# Minibinder variants against an HPr-rel-A system PqqD family protein

The target is an HPr-rel-A system PqqD family protein from Ignavibacteria, or possibly one domain of it.

Target sequence: MTNYKLSSNLAISDNGFLFLSTTGETFTVNDIAKVVLMDLKNDINYKSIFDKLLKEYEVEEKILERDLEDFFNQLNVYNLLEEK

Starting minibinder: QFSPNSLFGIEPDPSREDYFLLSNEEIERLIRQLKELAADGDFTEEQIKSVKRQIKRLEEEMKKQQQ

Structure prediction before any mutation:
């Protein structure tokens, strides 16, 4: 089950600004990335996030599949995800 | 600018050790964003304390650059 969980130390603003309280690192995200991060904060699983984005954003399925996977990999590299 | 080939944009800002590389405009933007984050109201007291500490560090860097 490929369910990701957002770090409890990550603060997310309504305008797409991120602050990781343990390190003081900051990030800026675009609107679609913010939607994903808010869903993760509410414990919505990967498949549900994918299906929602596919419906709402009128993107090609293969592009979304690639880009979302890459986004979650970036979140992991930046230490924004919890360990299982 | 975010990644040119991705739907999802995420961009890290420089860490504290690299603040000297930031322009005054970039430091002012970060301070503004951190103040807005602290005012947003959906954060723990520890997160707010950390945000305020980070604002102070950025203000100190901006002061150094004026010298």
């Amino acid at each position: 089950m490929t369910n990701y969980k957002l770090s409890s130390n990550l603060a997310i603003s309504d305008n797409g600004f991120l602050f990781l309280s343990t390190t003081g690192e900051t990030f800026t995200v675009n609107d679609i990335a913010k939607v994903v991060l808010m869903d993760l904060k509410n414990d919505i699983n990967y498949k549900s996030i994918f299906d929602k984005l596919l419906k709402e954003y009128e993107v090609e399925e293969k592009i979304l599949e690639r880009d979302l996977e890459d986004f979650f990999n970036q979140l992991n590299v930046y230490n924004l995800l919890e360990e299982k | 600018q975010f990644s040119p080939n991705s739907l999802f944009g995420i961009e890290p800002d420089p860490s504290r050790e690299d603040y000297f590389l930031l322009s005054n405009e970039e430091i002012e933007r970060l301070i503004r964003q951190l103040k807005e984050l602290a005012a947003d109201g959906d954060f723990t007291e520890e997160q707010i304390k950390s945000v305020k500490r980070q604002i102070k560090r950025l203000e100190e860097e901006m002061k150094k650059q004026q010298q």

All structures and effects described here come from computation, and none has been measured experimentally.

## p.Ile10Ser and p.Leu30Ile

With p.Ile10Ser and p.Leu30Ile, the binder is predicted to bind far more weakly and cannot be placed reliably on the target. In the parent, here the starting design, Ile10 projects from the binder's strand against target Phe27, Val29, Phe71, Gln74 and Tyr78, while Leu30 in the first helix meets target Phe17. Small, polar serine probably leaves the aromatic patch uncovered, although the helix swap may also contribute.

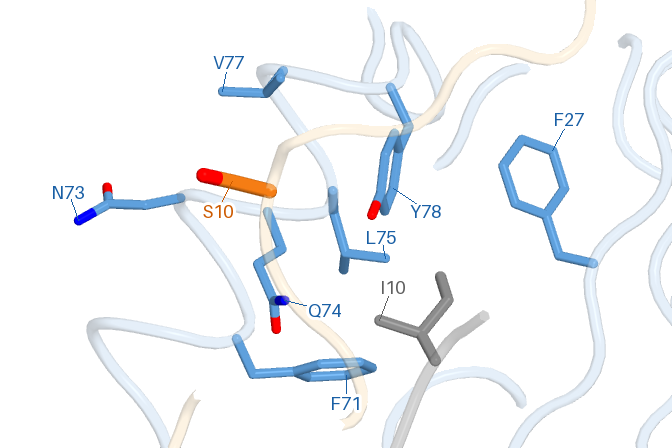
The p.Ile10Ser swap laid onto the parent's pose near target Phe27, Phe71 and Tyr78, with the old side chain gray, the new one orange and target residues blue. Dashes in these pictures mark polar contacts in a single prediction; only those that persist from model to model count as bonds in the text.

## p.Phe8Leu, p.Gln33His, p.Leu34Phe and p.Asp40Glu

The modelled interface deteriorates sharply with these four swaps, leaving no dependable binding arrangement. The parent's loop residue Phe8 fills a largely hydrophobic pocket formed by target Ile32, Ala33, Val36, Leu53, Leu64, Asp67, Leu68 and Phe71, which leucine may underfill. Binder Gln33 and Leu34 both lie against target Phe17, and Glu40 preserves a negative charge that sat near target Asp14. No single swap can be blamed.

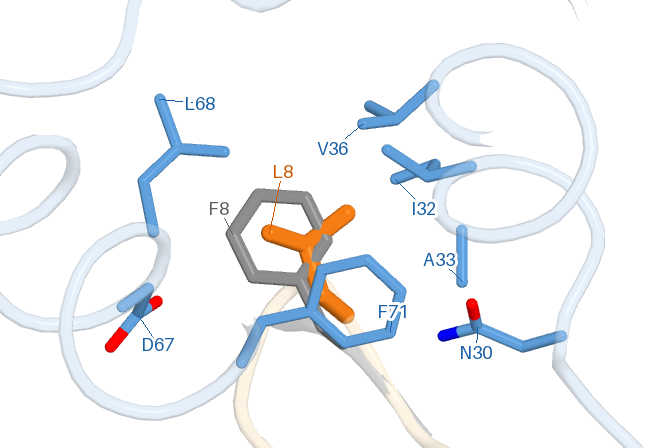
The p.Phe8Leu swap amid target Ile32, Val36, Leu68 and Phe71.

## p.Ile10Leu, p.Pro12Arg, p.Asp13Tyr and p.Val51Ala

Together, these swaps are predicted to boost binding. Binder Leu10 covers the same patch as isoleucine and adds a backbone hydrogen bond to target Gln74. Binder Arg12 retains proline's contacts with target Phe27 and Tyr78 and forms a salt bridge with target Glu25, a plausible benefit of a long aliphatic chain with a charged tip.

Binder Tyr13 gives up aspartate's side-chain hydrogen bond to target Thr26, but keeps the backbone pairing and extends over target Phe27 and Thr28. Ala51, in the binder's second helix, still touches target Phe19. The credit cannot be divided, and the whole candidate becomes the parent.

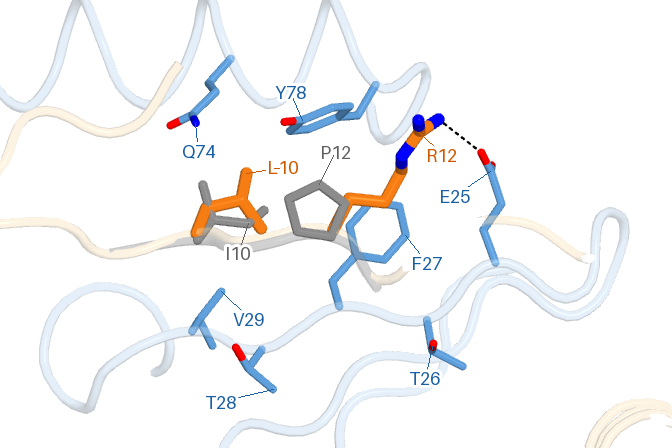
The p.Ile10Leu and p.Pro12Arg swaps beside target Glu25, Phe27, Val29 and Tyr78.

## p.Glu11Tyr and p.Glu36Arg

The candidate carrying p.Glu11Tyr and p.Glu36Arg is predicted to bind more tightly. Binder position 11 already pairs with the backbone of target Thr28, and tyrosine now lays its ring against that residue. In the first helix, binder Glu36 only grazed target Asn15, whereas arginine rests against it and forms a salt bridge with target Asp14. Added surface and complementary charge may both help, despite the loss of the hydrogen bond from binder Leu10 to target Gln74. Both swaps are carried forward.

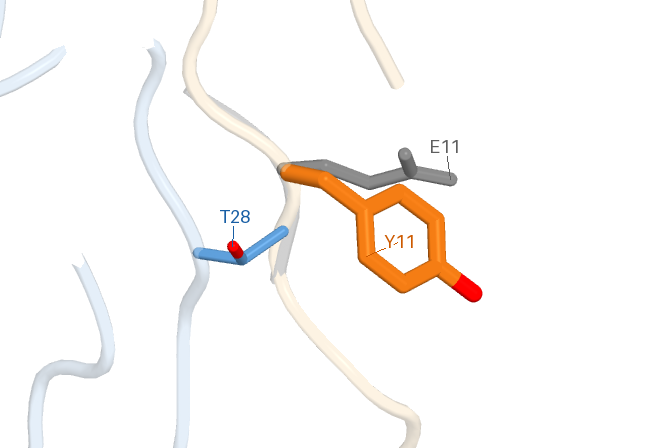
The p.Glu11Tyr swap next to target Thr28.

## p.Gln47Ala and p.Ser50Ala

Predicted binding is essentially unchanged by p.Gln47Ala and p.Ser50Ala, both in the second helix. Binder Gln47 rested against target Ser21, which alanine merely brushes. Binder Ala50 stays against target Phe19 and Ser21 but lacks serine's hydrogen bond to the Ser21 backbone. These polar contacts appear to contribute little, and the parent is retained.

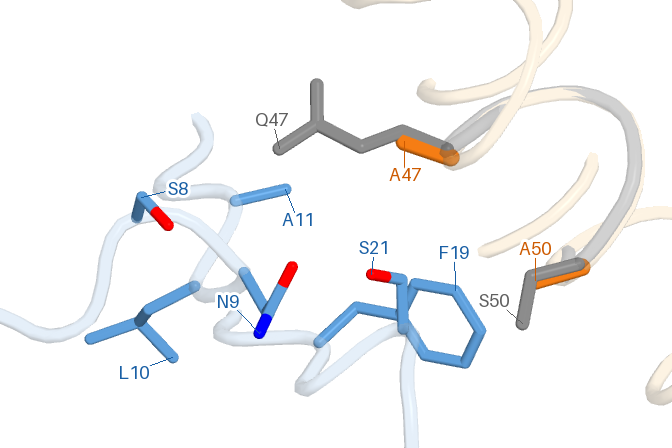
The p.Gln47Ala and p.Ser50Ala swaps near target Phe19 and Ser21.

## p.Phe2Pro, p.Leu7Ile, p.Gln33Gly and p.Ala51Val

This combination is predicted to diminish binding greatly. Binder Gly33 loses glutamine's hydrogen bond to target Asn15 and most of its contact with target Phe17, which binder Leu34 also leaves. Glycine may additionally loosen the helix.

Binder Ile7 keeps its backbone bonds to target Asn30 and Asp67 but trades target Val59, Ile63 and Leu64 for Ile32. Binder position 2 shifts from target Thr28 to Gln74, and Val51 remains against target Phe19. Glycine is a plausible but unproven cause, and the parent stands.

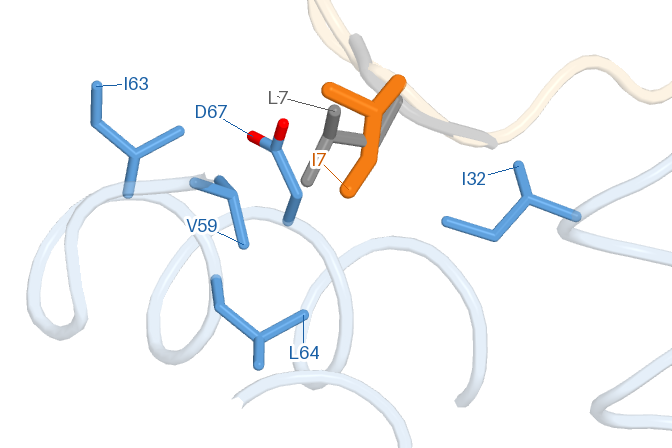
The p.Leu7Ile swap among target Ile32, Val59, Leu64 and Asp67.

## p.Arg12Asn and p.Leu37Tyr

Much weaker binding is predicted for p.Arg12Asn with p.Leu37Tyr. Binder Asn12 still touches target Phe27 and Tyr78, but a hydrogen bond to the target Thr26 backbone replaces the salt bridge to Glu25. Binder Tyr37 adds target Ala11 to its Phe19 contact, while binder Arg36 loses target Asp14 and Asn15. The lost charge pairs, or displacement of the helix by the larger ring, could explain the decline.

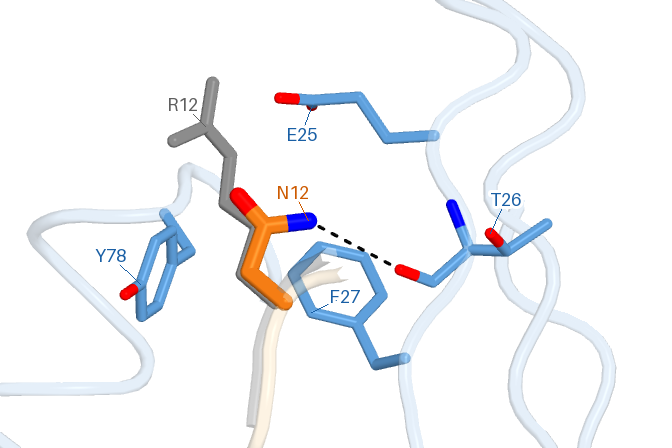
The p.Arg12Asn swap beside target Glu25, Thr26, Phe27 and Tyr78.

## p.Leu7Phe and p.Leu10Phe

Introducing p.Leu7Phe and p.Leu10Phe leaves the modelled interface about as good as the parent's. Binder Phe7 keeps its backbone bonds and gains target Ile32 and Tyr57 while losing Ile63. Binder Phe10 covers leucine's patch and reaches target Leu80. Both sites seem to have room for a ring, but the added bulk brings no net benefit and is not kept.

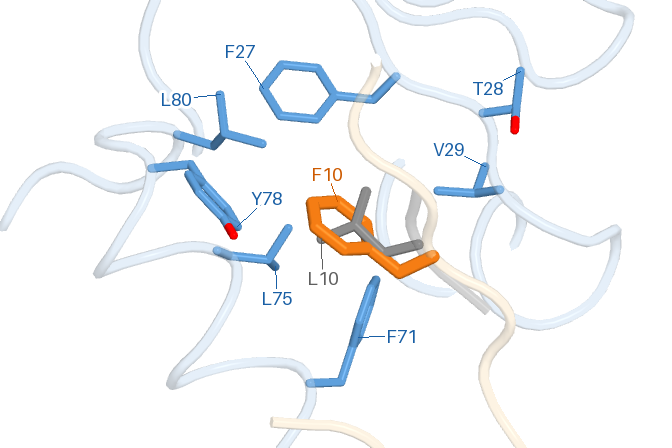
The p.Leu10Phe swap against target Phe27, Phe71, Tyr78 and Leu80.

## p.Phe2Tyr, p.Tyr11Leu, p.Arg12Phe and p.Ala51Arg

These swaps are predicted to diminish binding substantially. Binder Tyr2 and Leu11 both lose side-chain contact with target Thr28, although the strand pairing survives. Binder Phe12 lies against target Glu25, Phe27 and Tyr78 but offers the glutamate no countercharge. Binder Arg51 still touches target Phe19. The missing salt bridge is again a possible cause, confounded by the other changes.

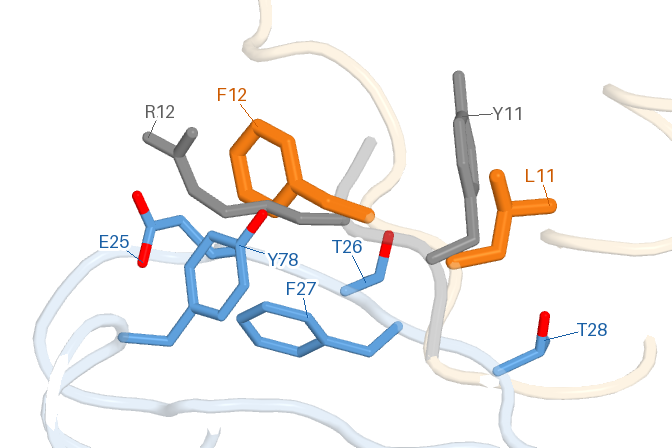
The p.Arg12Phe and p.Tyr11Leu swaps along target Glu25, Phe27 and Thr28.

## p.Leu7Ile and p.Arg29Phe

The modelled interface improves with p.Leu7Ile and p.Arg29Phe, and this candidate becomes the parent. Binder Arg29, in the first helix, had no lasting target contact, whereas phenylalanine settles against target Thr28 as binder Tyr11 leaves it. Binder Ile7 again turns toward target Ile32 with its backbone bonds intact. Binder Phe2 gains target Gln74, and Arg36 loses its packing against target Asn15.

The new ring may help seat the helix on the target's strand, but neither swap is isolated. Isoleucine at binder position 7 is evidently compatible with a good modelled interface, so it is unlikely to explain the earlier decline alone.

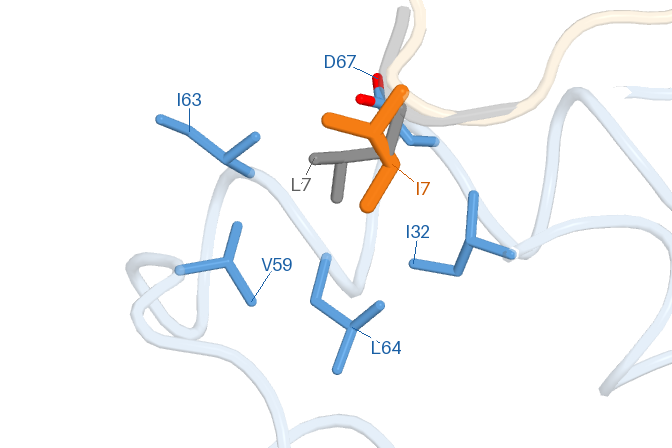
The p.Leu7Ile swap between target Ile32, Leu64 and Asp67.

## p.Leu10Lys and p.Tyr13Phe

With p.Leu10Lys and p.Tyr13Phe, the candidate is predicted to bind much more weakly. Binder Lys10 abandons the hydrophobic patch and only skims target Thr28 and Tyr78, probably because burying its charge is costly. Nearby, binder Gly9 loses its backbone pairing with target Asn30, and binder Phe8 loses target Leu64. Binder Phe13 keeps target Thr26 and Thr28 but no longer meets Phe27, so it may share responsibility.

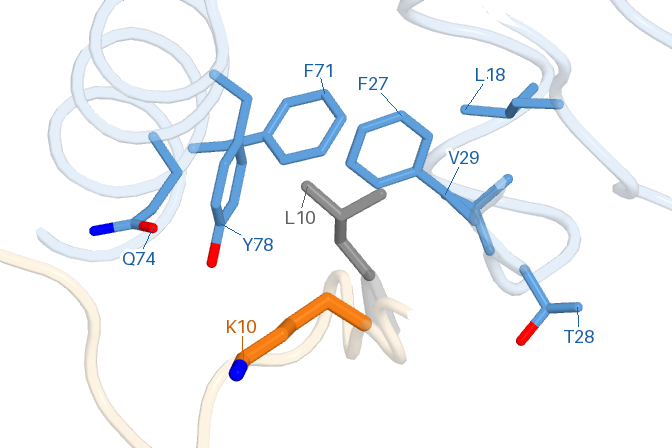
The p.Leu10Lys swap near target Phe27, Thr28, Phe71 and Tyr78.

## p.Arg12Met and p.Tyr13Phe

A large deterioration of the modelled interface follows p.Arg12Met and p.Tyr13Phe. Binder Met12 keeps arginine's neighbours but cannot form the salt bridge with target Glu25. Binder Phe13 retains tyrosine's contacts, which reveal no role for the missing hydroxyl. The first helix also shifts: binder Phe29 and Leu30 lose their contacts, while Arg36 and Leu37 meet target Phe17. Loss of charge at binder position 12 fits the asparagine and phenylalanine candidates too, though none tests it alone.

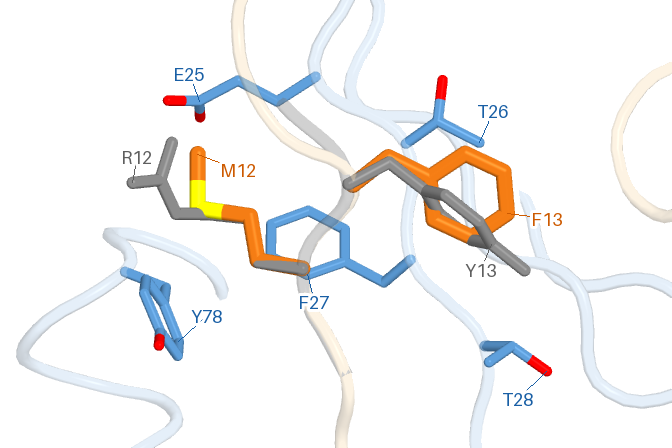
The p.Arg12Met and p.Tyr13Phe swaps beside target Glu25, Thr26, Phe27 and Thr28.

## p.Phe2Trp and p.Phe8Tyr

The pair p.Phe2Trp and p.Phe8Tyr is predicted to diminish binding. Binder Tyr8 leaves the pocket and hydrogen-bonds to target Asp70, suggesting that the hydroxyl is poorly accommodated inside. Binder Trp2 moves from target Gln74 to Ile32, Tyr57, Val59, Leu64 and Asp67, perhaps compensating in part. The loop rearranges, and binder Ile7 loses its backbone bonds to target Asn30 and Asp67.

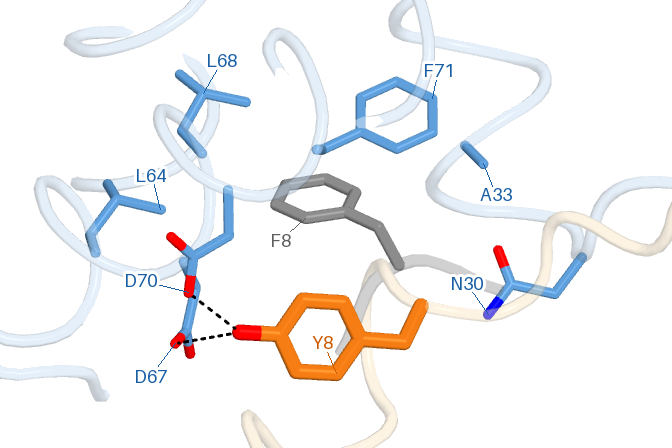
The p.Phe8Tyr swap near target Ala33, Asp67, Asp70 and Phe71.

## p.Ser3Gln, p.Phe8Leu, p.Leu30Phe and p.Phe43Arg

This candidate is predicted to bind far more weakly, and its position on the target is uncertain. Binder Ser3 was peripheral, but the other swaps alter hydrophobic contacts: Phe8 in the pocket, Leu30 against target Phe17 and Thr26, and loop residue Phe43 against target Ala11 and Ile12. Both candidates with Leu8 lose a reliable placement, consistent with an underfilled pocket, although each carries other swaps.

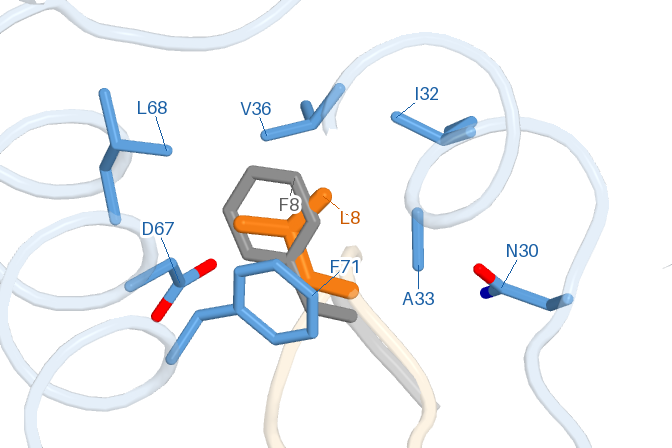
The p.Phe8Leu swap among target Ile32, Ala33, Val36 and Phe71.

## p.Phe2His and p.Phe8Tyr

Weaker binding is predicted for p.Phe2His with p.Phe8Tyr. Binder His2 loses target Gln74 and finds no stable partner. Binder Tyr8 retains only target Ala33 and Phe71 from the pocket, and binder Ile7 detaches from target Asp67. Tyrosine fails to fill the pocket alongside either tryptophan or histidine at position 2, which points to its hydroxyl as a liability.

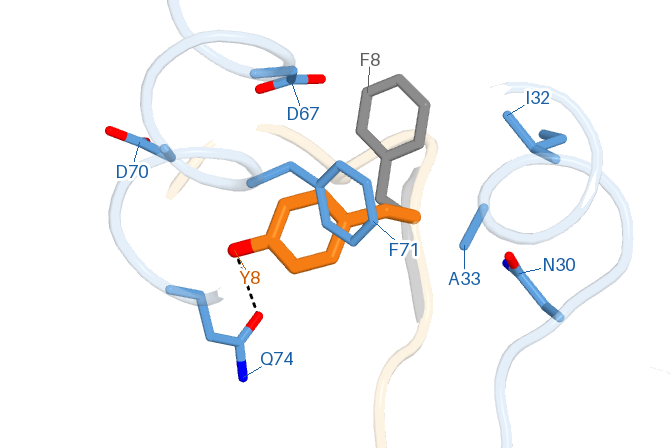
The p.Phe8Tyr swap beside target Ala33, Asp67 and Phe71.

## p.Leu34Phe and p.Ser50His

The modelled interface deteriorates markedly with p.Leu34Phe and p.Ser50His. Binder Leu34 contacted target Phe17 and Phe19, but phenylalanine meets target Thr26 instead. Binder His50 keeps target Phe19 and moves its hydrogen bond from the backbone of target Ser21 to Gly24. Binder Phe29 and Leu30 lose their contacts, suggesting that the larger side chains push the helices out of position. The parent is retained.

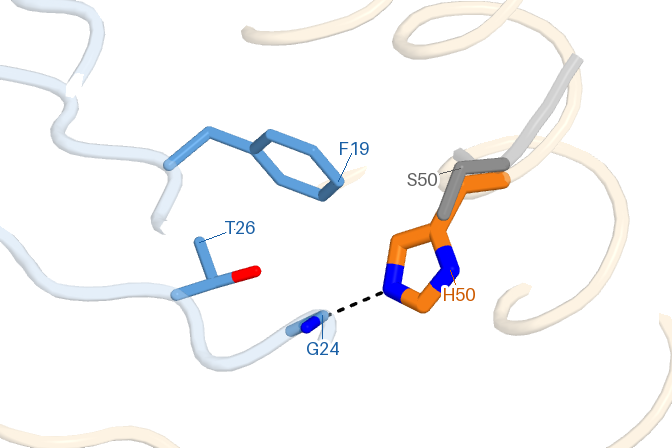
The p.Ser50His swap near target Phe19, Gly24 and Thr26, with the parent laid onto the new pose.

## p.Gly9Asn, p.Leu10Ala, p.Tyr11Phe and p.Gln33Ile

These swaps are predicted to diminish binding severely, and no trustworthy complex emerges. In the parent, binder Gly9 and Tyr11 pair with the backbone of target Asn30 and Thr28, and Gln33 hydrogen-bonds to target Asn15. Asparagine may crowd the strand, and isoleucine cannot make glutamine's bond. Binder Ala10, like serine, is probably too small for the aromatic patch. The individual effects remain unresolved.

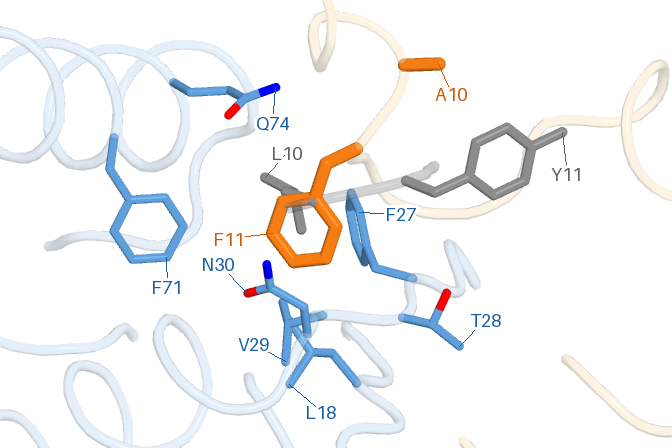
The p.Leu10Ala and p.Tyr11Phe swaps laid onto the parent's pose near target Phe27, Thr28, Val29 and Phe71.

## Final design

The best design overall carries p.Leu7Ile, p.Ile10Leu, p.Glu11Tyr, p.Pro12Arg, p.Asp13Tyr, p.Arg29Phe, p.Glu36Arg and p.Val51Ala. It is predicted to bind far more tightly than the starting design, with a confidently modelled interface.

Final sequence: QFSPNSIFGLYRYPSREDYFLLSNEEIEFLIRQLKRLAADGDFTEEQIKSAKRQIKRLEEEMKKQQQ

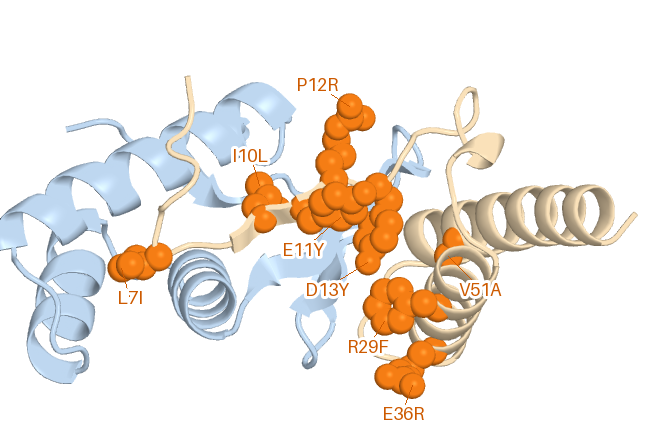
The final complex, with the target pale blue, the binder pale orange and side chains that differ from the start as orange spheres.

## What the predictions favor

The predictions favor a binder strand paired with the backbone of target Thr26, Thr28 and Asn30, anchored by two hydrophobic side chains. Binder position 8 is best served by phenylalanine, in the pocket lined by target Ile32, Val36, Leu68 and Phe71. Position 10 suits leucine, isoleucine or phenylalanine against target Phe27, Phe71 and Tyr78. Nearby, binder position 7 accepts several hydrophobic residues, Arg12 complements target Glu25, and Tyr13 covers the target's strand.

On the helices, the favored arrangement puts binder Phe29 against target Thr28, with Leu30, Gln33, Leu34 and Leu37 across target Phe17 and Phe19. Binder positions 47 and 50 tolerate alanine. Binder Arg36 arrives with a predicted gain, but its salt bridge is not a clear feature of the final interface.

Because swaps come in groups, the cautions are inferences. The predictions disfavor leucine or tyrosine at binder position 8, small or charged residues at 10, replacing Arg12 or Tyr13, and added bulk at 30, 34 or 37.